# Tuning a minibinder against sporulation protein YabP

The target is the bacterial sporulation protein YabP.

Target sequence: MEEKVRVKRPHRLNMEDRKRIDFTGITDVVSFDPVKVVLESDYGHITIKGEGLHVNRLSVEKGELDLDGRVDSVCYSEAGMKNKQDSFMSRLLR

Starting binder: GPSLEEAFERLLAMYPEPETQEVLRRMYRQALETGYVDVRIPRKDFFAALMFAKLWQFLEGKPLKLEIEVQ

Predicted starting complex, target first:
Amino acid sequence: MEEKVRVKRPHRLNMEDRKRIDFTGITDVVSFDPVKVVLESDYGHITIKGEGLHVNRLSVEKGELDLDGRVDSVCYSEAGMKNKQDSFMSRLLR
Amino acid sequence: GPSLEEAFERLLAMYPEPETQEVLRRMYRQALETGYVDVRIPRKDFFAALMFAKLWQFLEGKPLKLEIEVQ
Repeated sequence: MEEKVRVKRPHRLNMEDRKRIDFTGITDVVSFDPVKVVLESDYGHITIKGEGLHVNRLSVEKGELDLDGRVDSVCYSEAGMKNKQDSFMSRLLR
Repeated sequence: GPSLEEAFERLLAMYPEPETQEVLRRMYRQALETGYVDVRIPRKDFFAALMFAKLWQFLEGKPLKLEIEVQ
């Protein structure tokens, strides 16, 4: 398998009461704010919309993320999304 | 571009609260000493912690092993 060195990380979502989502297989937090969280996985980008969203736990090594808040939608897409925090990072690197 | 040390000082300047700066300094020390950051932080500090991790990865050119738990 000449170019498939890395196997896709298994991805799971477990939601409880629309107030908590536990994810596995997360490879990056693309952007974050209380009404919209964008995550990256080997199965696409995941956009979570809601209110009062915040991350309780992040393990980059394990690919795990626990999200709390009122969850209104969870949407998968194949298209990449712009990281809205890029302007913040630009100020640090200028 | 700036050095890692210069960029880190800029990050600290964006978060004047002493408690947040202590979190960031702890993360920086852990990253320098072991390459592994494991912190338990209040919710208000999560964005700063995430920005540190992204800053480190960008300037050092390699991923940071990162565990964050919000208290």

All structures and outcomes here come from computational prediction, not measurement, and real binding may differ.

## 1. F47I and L50G

The F47I/L50G variant, modelled with the target, appears to be a far weaker binder than the starting design. Both positions lie in the binder's third helix, where F47 rests against the target's Q85 and F88, and L50 against its V29. The variant cannot be placed on the target with confidence, so its contacts are unknown. Shrinking both side chains plausibly hollows out the interface, and glycine also tends to destabilize helices.

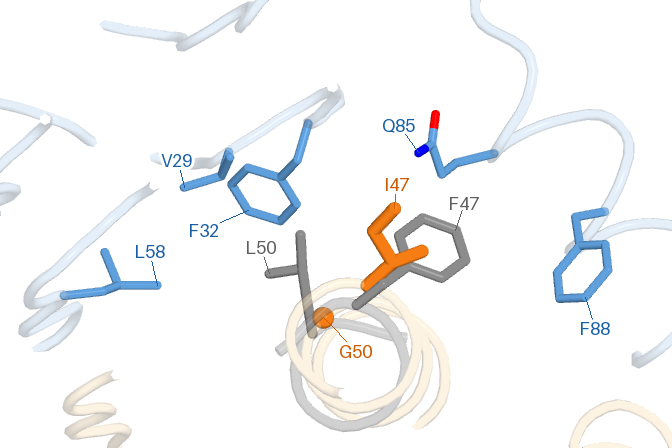
F47I and L50G near the target's V29, F32, L58, Q85 and F88, with old side chains in gray, new ones in orange and target residues in blue. In every panel, a dashed line is a polar contact in that particular model; the text goes by what most predictions agree on, which may be fewer bonds.

## 2. M14L and Y36R

M14L and Y36R tighten the predicted hold on the target, and this candidate becomes the incumbent. In the first helix, L14 keeps methionine's contact with the target's F88 but not with L92. In a loop, Y36 only grazes the target's E61, whereas R36 forms a salt bridge with it. Pairing opposite charges could explain the gain, though leucine may contribute too.

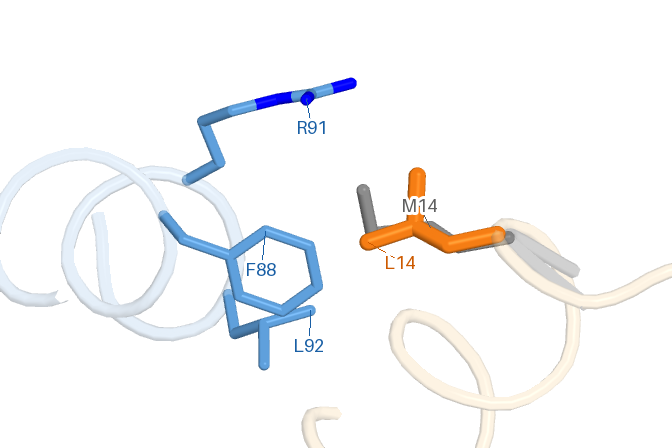
M14L beside the target's F88, R91 and L92.

## 3. P2L, L14M and E67R

For the P2L/L14M/E67R variant, predicted binding deteriorates. L2 meets the target's L93 as proline does, and M14 regains the target's L92. On the binder's second strand, E67 hydrogen-bonds to the target's S59, but R67 hardly reaches it. The binder's L59 also loses the target's L93. These losses may outweigh any benefit of removing a negative charge near the target's E61.

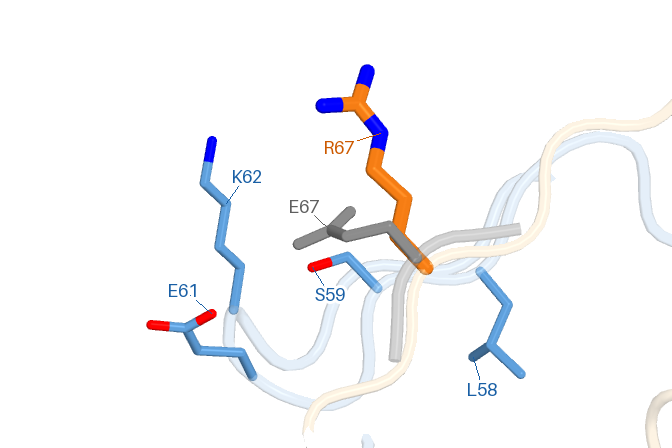
E67R with the target's L58, S59, E61 and K62.

## 4. L32R and K62R

In the model, the L32R/K62R variant seems to bind about as well as the incumbent, which stays. Neither binder position, 32 in the second helix or 62 in a loop, touches the target consistently before or after. The arginines apparently have nothing to pair with.

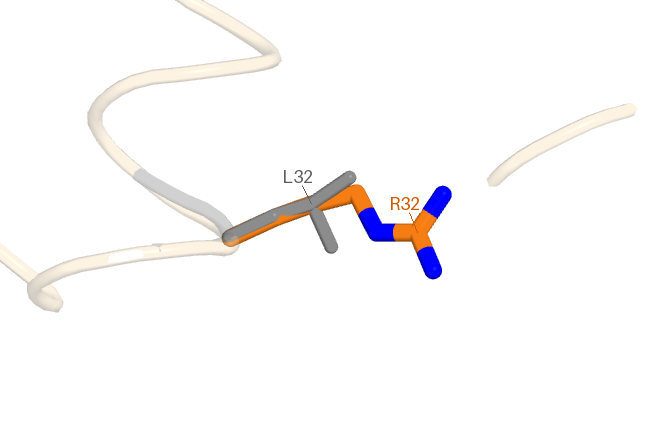
L32R, with no target residue close enough to draw.

## 5. Y15F, F47Y and K65P

Y15F, F47Y and K65P leave the predicted grip firmer, and all three are carried forward. Y47 keeps the target's F88 and trades Q85 for F32, putting its ring in contact with aromatic partners from both a target helix and a target strand. In the binder's loops, F15 lacks tyrosine's steady contact with the target's F88, while P65, like lysine, just brushes the target's E61. The new aromatic contact may help, as may a stiffer loop from proline, but their effects cannot be separated.

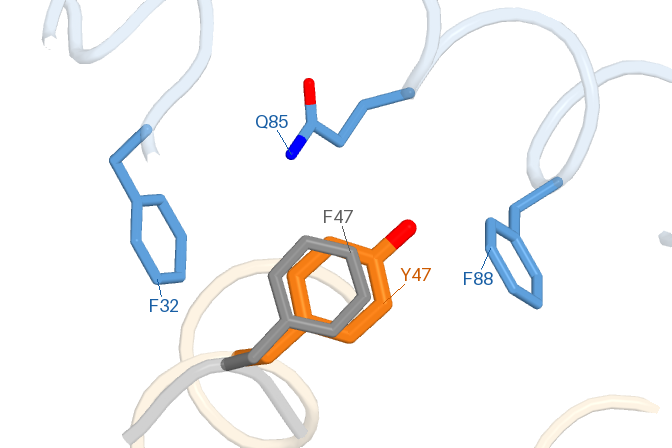
F47Y among the target's F32, Q85 and F88.

## 6. L14M, Y47Q and K54R

With L14M, Y47Q and K54R, binding is expected to weaken. M14 touches the same target residues as leucine, F88 and L92. Q47 keeps the target's F32 but loses F88. In the third helix, R54 retains lysine's hydrogen bond to the target's V29 backbone, but moves its salt bridge from D28 to D86 and leans on M89. Losing the ring or the D28 pairing could account for the decline.

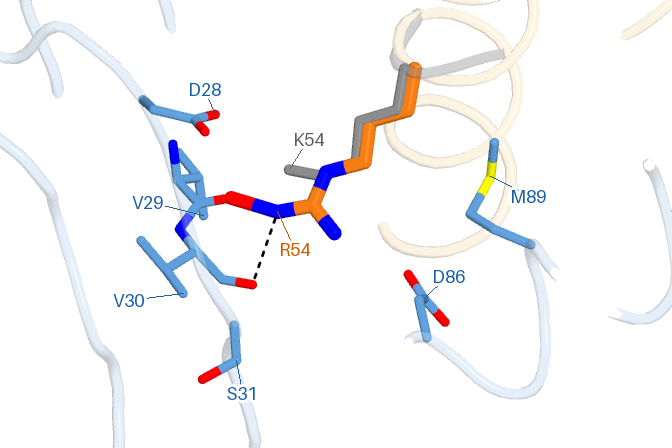
K54R with the target's D28, V29, V30, S31, D86 and M89.

## 7. L55A and Q57K

The modelled L55A/Q57K variant looks like a stronger binder and becomes the incumbent. Both substitutions are in the third helix. L55 nestles against the target's M89, L92 and L93, while A55 only skims M89 and L92. K57 comes just within reach of the target's T27, where glutamine has no lasting contact.

Elsewhere, the binder's K54 gains the target's M89, and its L14 loses L92. The contacts do not readily explain the improvement, though alanine might let the target's helix settle more comfortably.

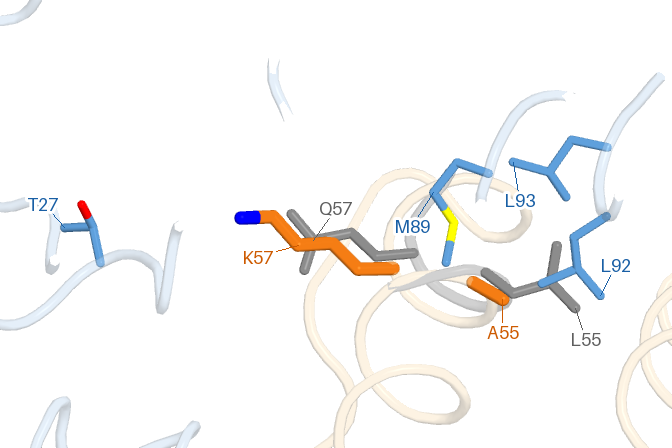
L55A and Q57K near the target's T27, M89, L92 and L93.

## 8. L11A and F46N

L11A and F46N leave the computed hold far looser than the incumbent's. In the first helix, A11 gives up most of leucine's contact with the target's L92. In the third, F46 lies against the target's hydrophobic F32, V55 and L58. N46 keeps V55, hydrogen-bonds to its backbone and touches H54, but abandons F32 and L58.

The binder's K54 also loses its bonds to the target's D28 and V29. New polar contacts, including a salt bridge from binder R43 to target D68, seem poor compensation.

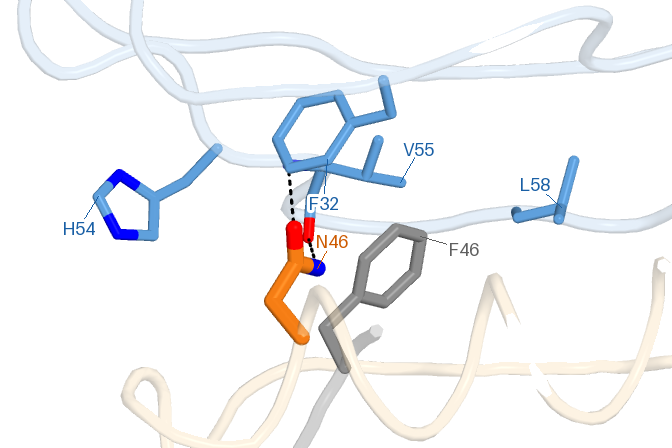
F46N beside the target's F32, H54, V55 and L58.

## 9. A7V and L11Q

For the A7V/L11Q variant, predicted binding is essentially unchanged, so neither substitution is kept. In the first helix, V7 makes fuller contact than alanine with the target's L92 and L93, and Q11 still lies against L92. Position 11 may tolerate a polar side chain that is long enough, or a gain and a loss may cancel.

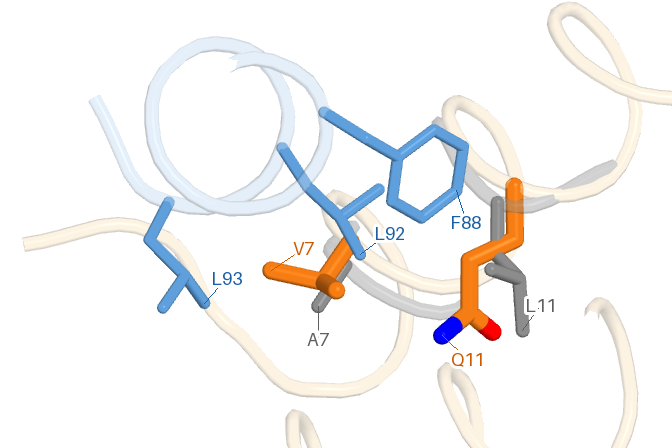
A7V and L11Q near the target's F88, L92 and L93.

## 10. L50Y, E67Q and I68F

The L50Y/E67Q/I68F variant is predicted to be a much weaker binder. L50 fits against the target's V29 and F32. Y50 trades F32 for L58 and hydrogen-bonds to D28 and the V29 backbone, while the binder's K54 loses its own bond to that backbone. Tyrosine may be intruding on lysine's site.

Q67 loses glutamate's salt bridge to the target's R57 and hydrogen bond to S59. F68 preserves isoleucine's backbone pairing and side-chain contact with the target's L58.

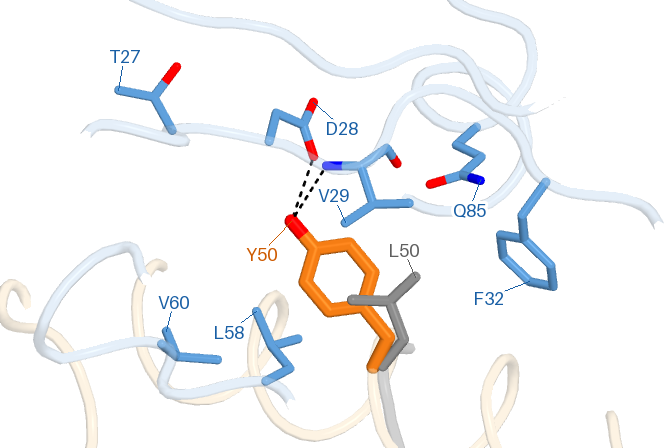
L50Y with the target's T27, D28, V29, F32, L58, V60 and Q85.

## 11. L14I, F46Q and L50I

L14I, F46Q and L50I loosen the modelled grip. I14 still meets the target's F88. Q46 keeps the target's F32 and V55 and adds H54 and a hydrogen bond to the V55 backbone, but loses L58. I50 keeps the target's V29 and exchanges F32 for V55, and the binder's Y47 loses F32 as well. As with asparagine, an amide at position 46 seems a poor replacement for a ring on this hydrophobic patch, although neither is tested alone.

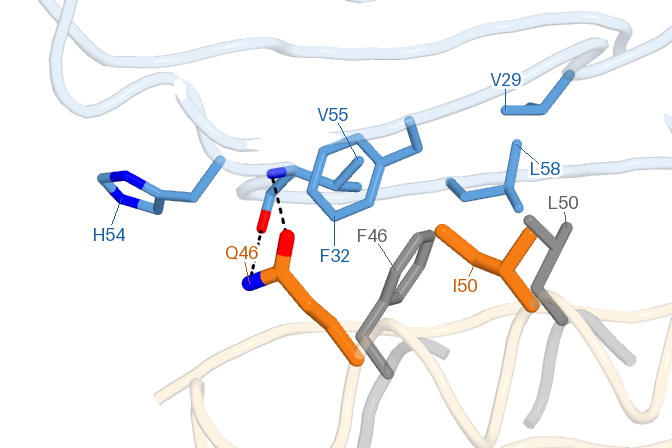
F46Q and L50I with the target's V29, F32, H54, V55 and L58.

## 12. L50Y, F58V and L66Y

With L50Y, F58V and L66Y, predicted binding falls sharply. Y50 again leaves the target's F32 and bonds to D28 and V29, and the binder's K54 again loses the V29 backbone. In the third helix, the smaller V58 still reaches the target's L93. On the second strand, Y66 stays paired with the target's V60 and adds L58, but neighbouring E67 loses its hydrogen bond to the target's S59. The repeated pattern casts suspicion on tyrosine at position 50 without isolating it.

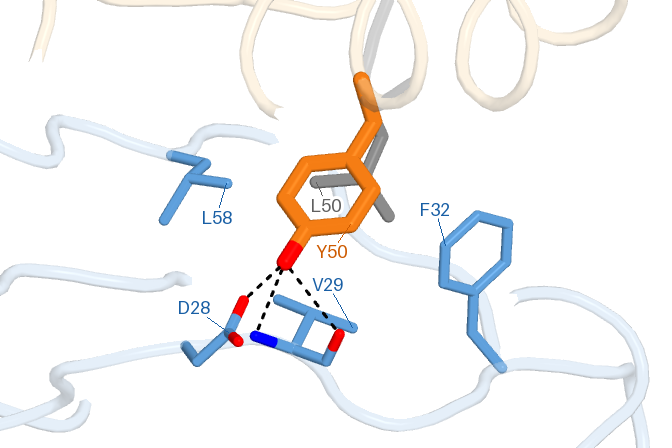
L50Y beside the target's D28, V29, F32 and L58.

## 13. P2I and L32R

Modelled in complex, the P2I/L32R variant seems no different in binding strength, and the incumbent stays. Near the binder's N-terminus, I2 takes over proline's contact with the target's L93, while R32 remains away from the interface. Other contacts along the target's helix reshuffle, with no apparent net effect.

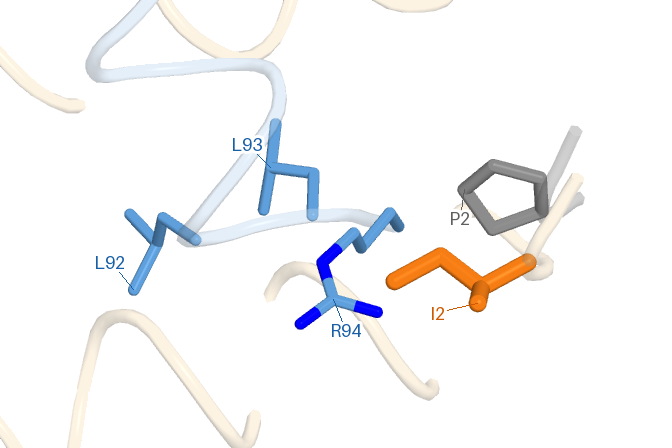
P2I near the target's L92, L93 and R94.

## 14. R10K and V70A

R10K and V70A leave the predicted hold weaker. From the first helix, R10 hydrogen-bonds to the backbone of the target's L92 and R94. K10 keeps only the R94 bond and shifts its packing from L92 to L93. Arginine's broad guanidinium group may be better at spanning these backbone sites. On the second strand, A70 keeps valine's backbone pairing and contact with the target's N56, though with less surface to offer.

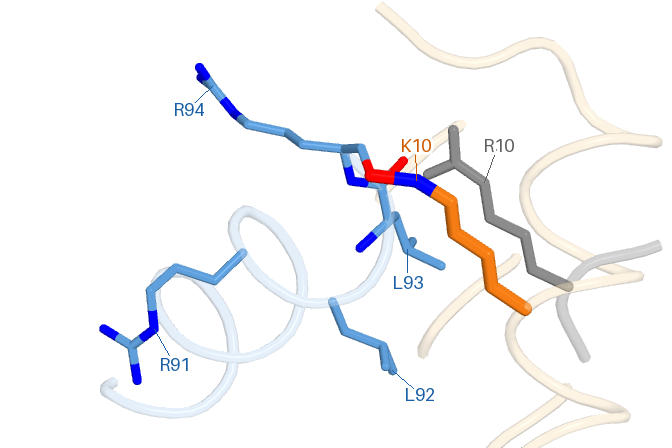
R10K with the target's R91, L92, L93 and R94.

## 15. L14W and I68T

For the L14W/I68T variant, computed binding deteriorates greatly. W14 keeps the target's F88 and adds R91, while T68 retains the backbone pairing and contact with the target's L58. The contacts alone do not explain so large a drop. Tryptophan may be too bulky, or threonine too polar beside that leucine.

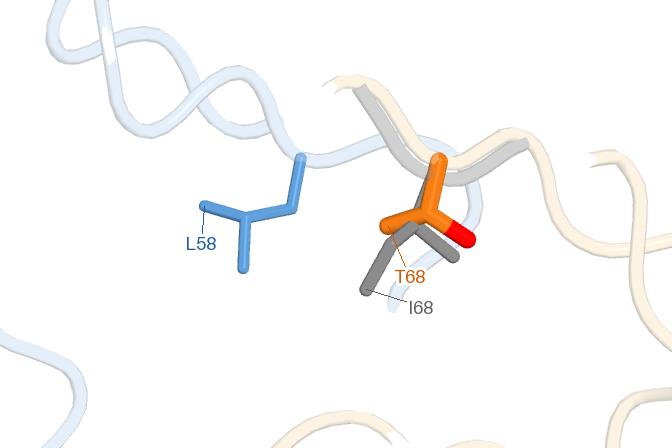
I68T against the target's L58.

## 16. K57V and V70I

The K57V/V70I variant appears to bind more weakly in the model. V57 loses lysine's faint contact with the target's T27, and I70 pairs with the target's N56 just as valine does. The binder's E67 also sits close to the like-charged target E61. The cause is unclear, though valine is less suited to a helix than lysine.

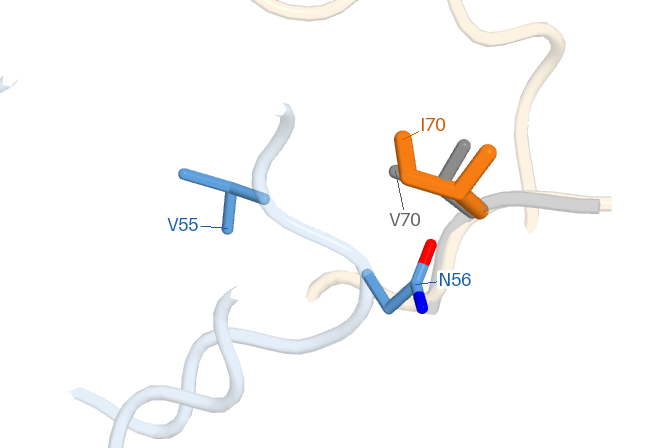
V70I beside the target's V55 and N56.

## The final design

The best design is candidate 7, predicted to bind far better than the start and with a confidently modelled interface. It carries M14L, Y15F, Y36R, F47Y, L55A, Q57K and K65P. In this model, the binder's F15 does touch the target's F88, Y47 rests on the target's F32 alone, and the R36 salt bridge is not a steady feature.

Final sequence: GPSLEEAFERLLALFPEPETQEVLRRMYRQALETGRVDVRIPRKDFYAALMFAKAWKFLEGKPLPLEIEVQ

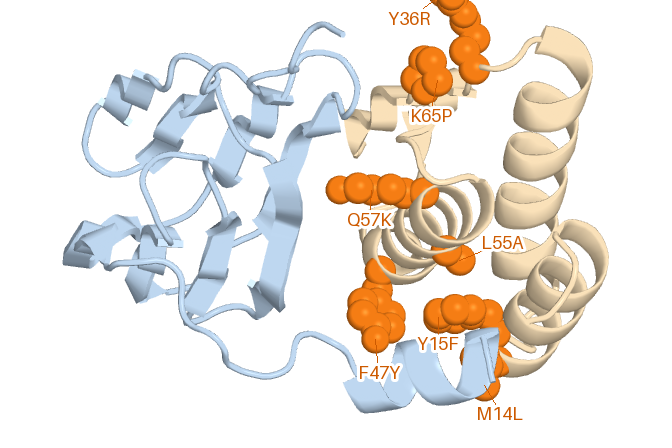
The whole final complex, with the target in pale blue, the binder in pale orange and side chains that differ from the start as orange spheres.

## What this target wants

Every candidate combines substitutions, so preferences at single positions are inferences.

The predictions favor a hydrophobic centre on the binder's third helix, with F46, Y47 and L50 covering the target's V29, F32, V55 and L58. Beside them, the binder's K54 pairs with the target's D28 and V29 backbone, and R43 hydrogen-bonds to the target's H54.

Against the target's helix, from F88 to L93, they favor nonpolar binder side chains such as L14, F15, M51, F58 and L59, with room for a small alanine at 55. The binder's R10 secures the end of that helix through backbone hydrogen bonds.

Along the target's strand edge, they favor backbone pairing by the binder's L66, I68 and V70, with E67 engaging the target's R57 and S59.

Candidates fare worse in the predictions when they carry an amide at binder position 46, lose the ring at 47, or replace L50, E67, I68 or V70. Extra hydrogen bonds do not rescue designs that disturb the hydrophobic centre, and arginines placed away from the target bring no predicted benefit.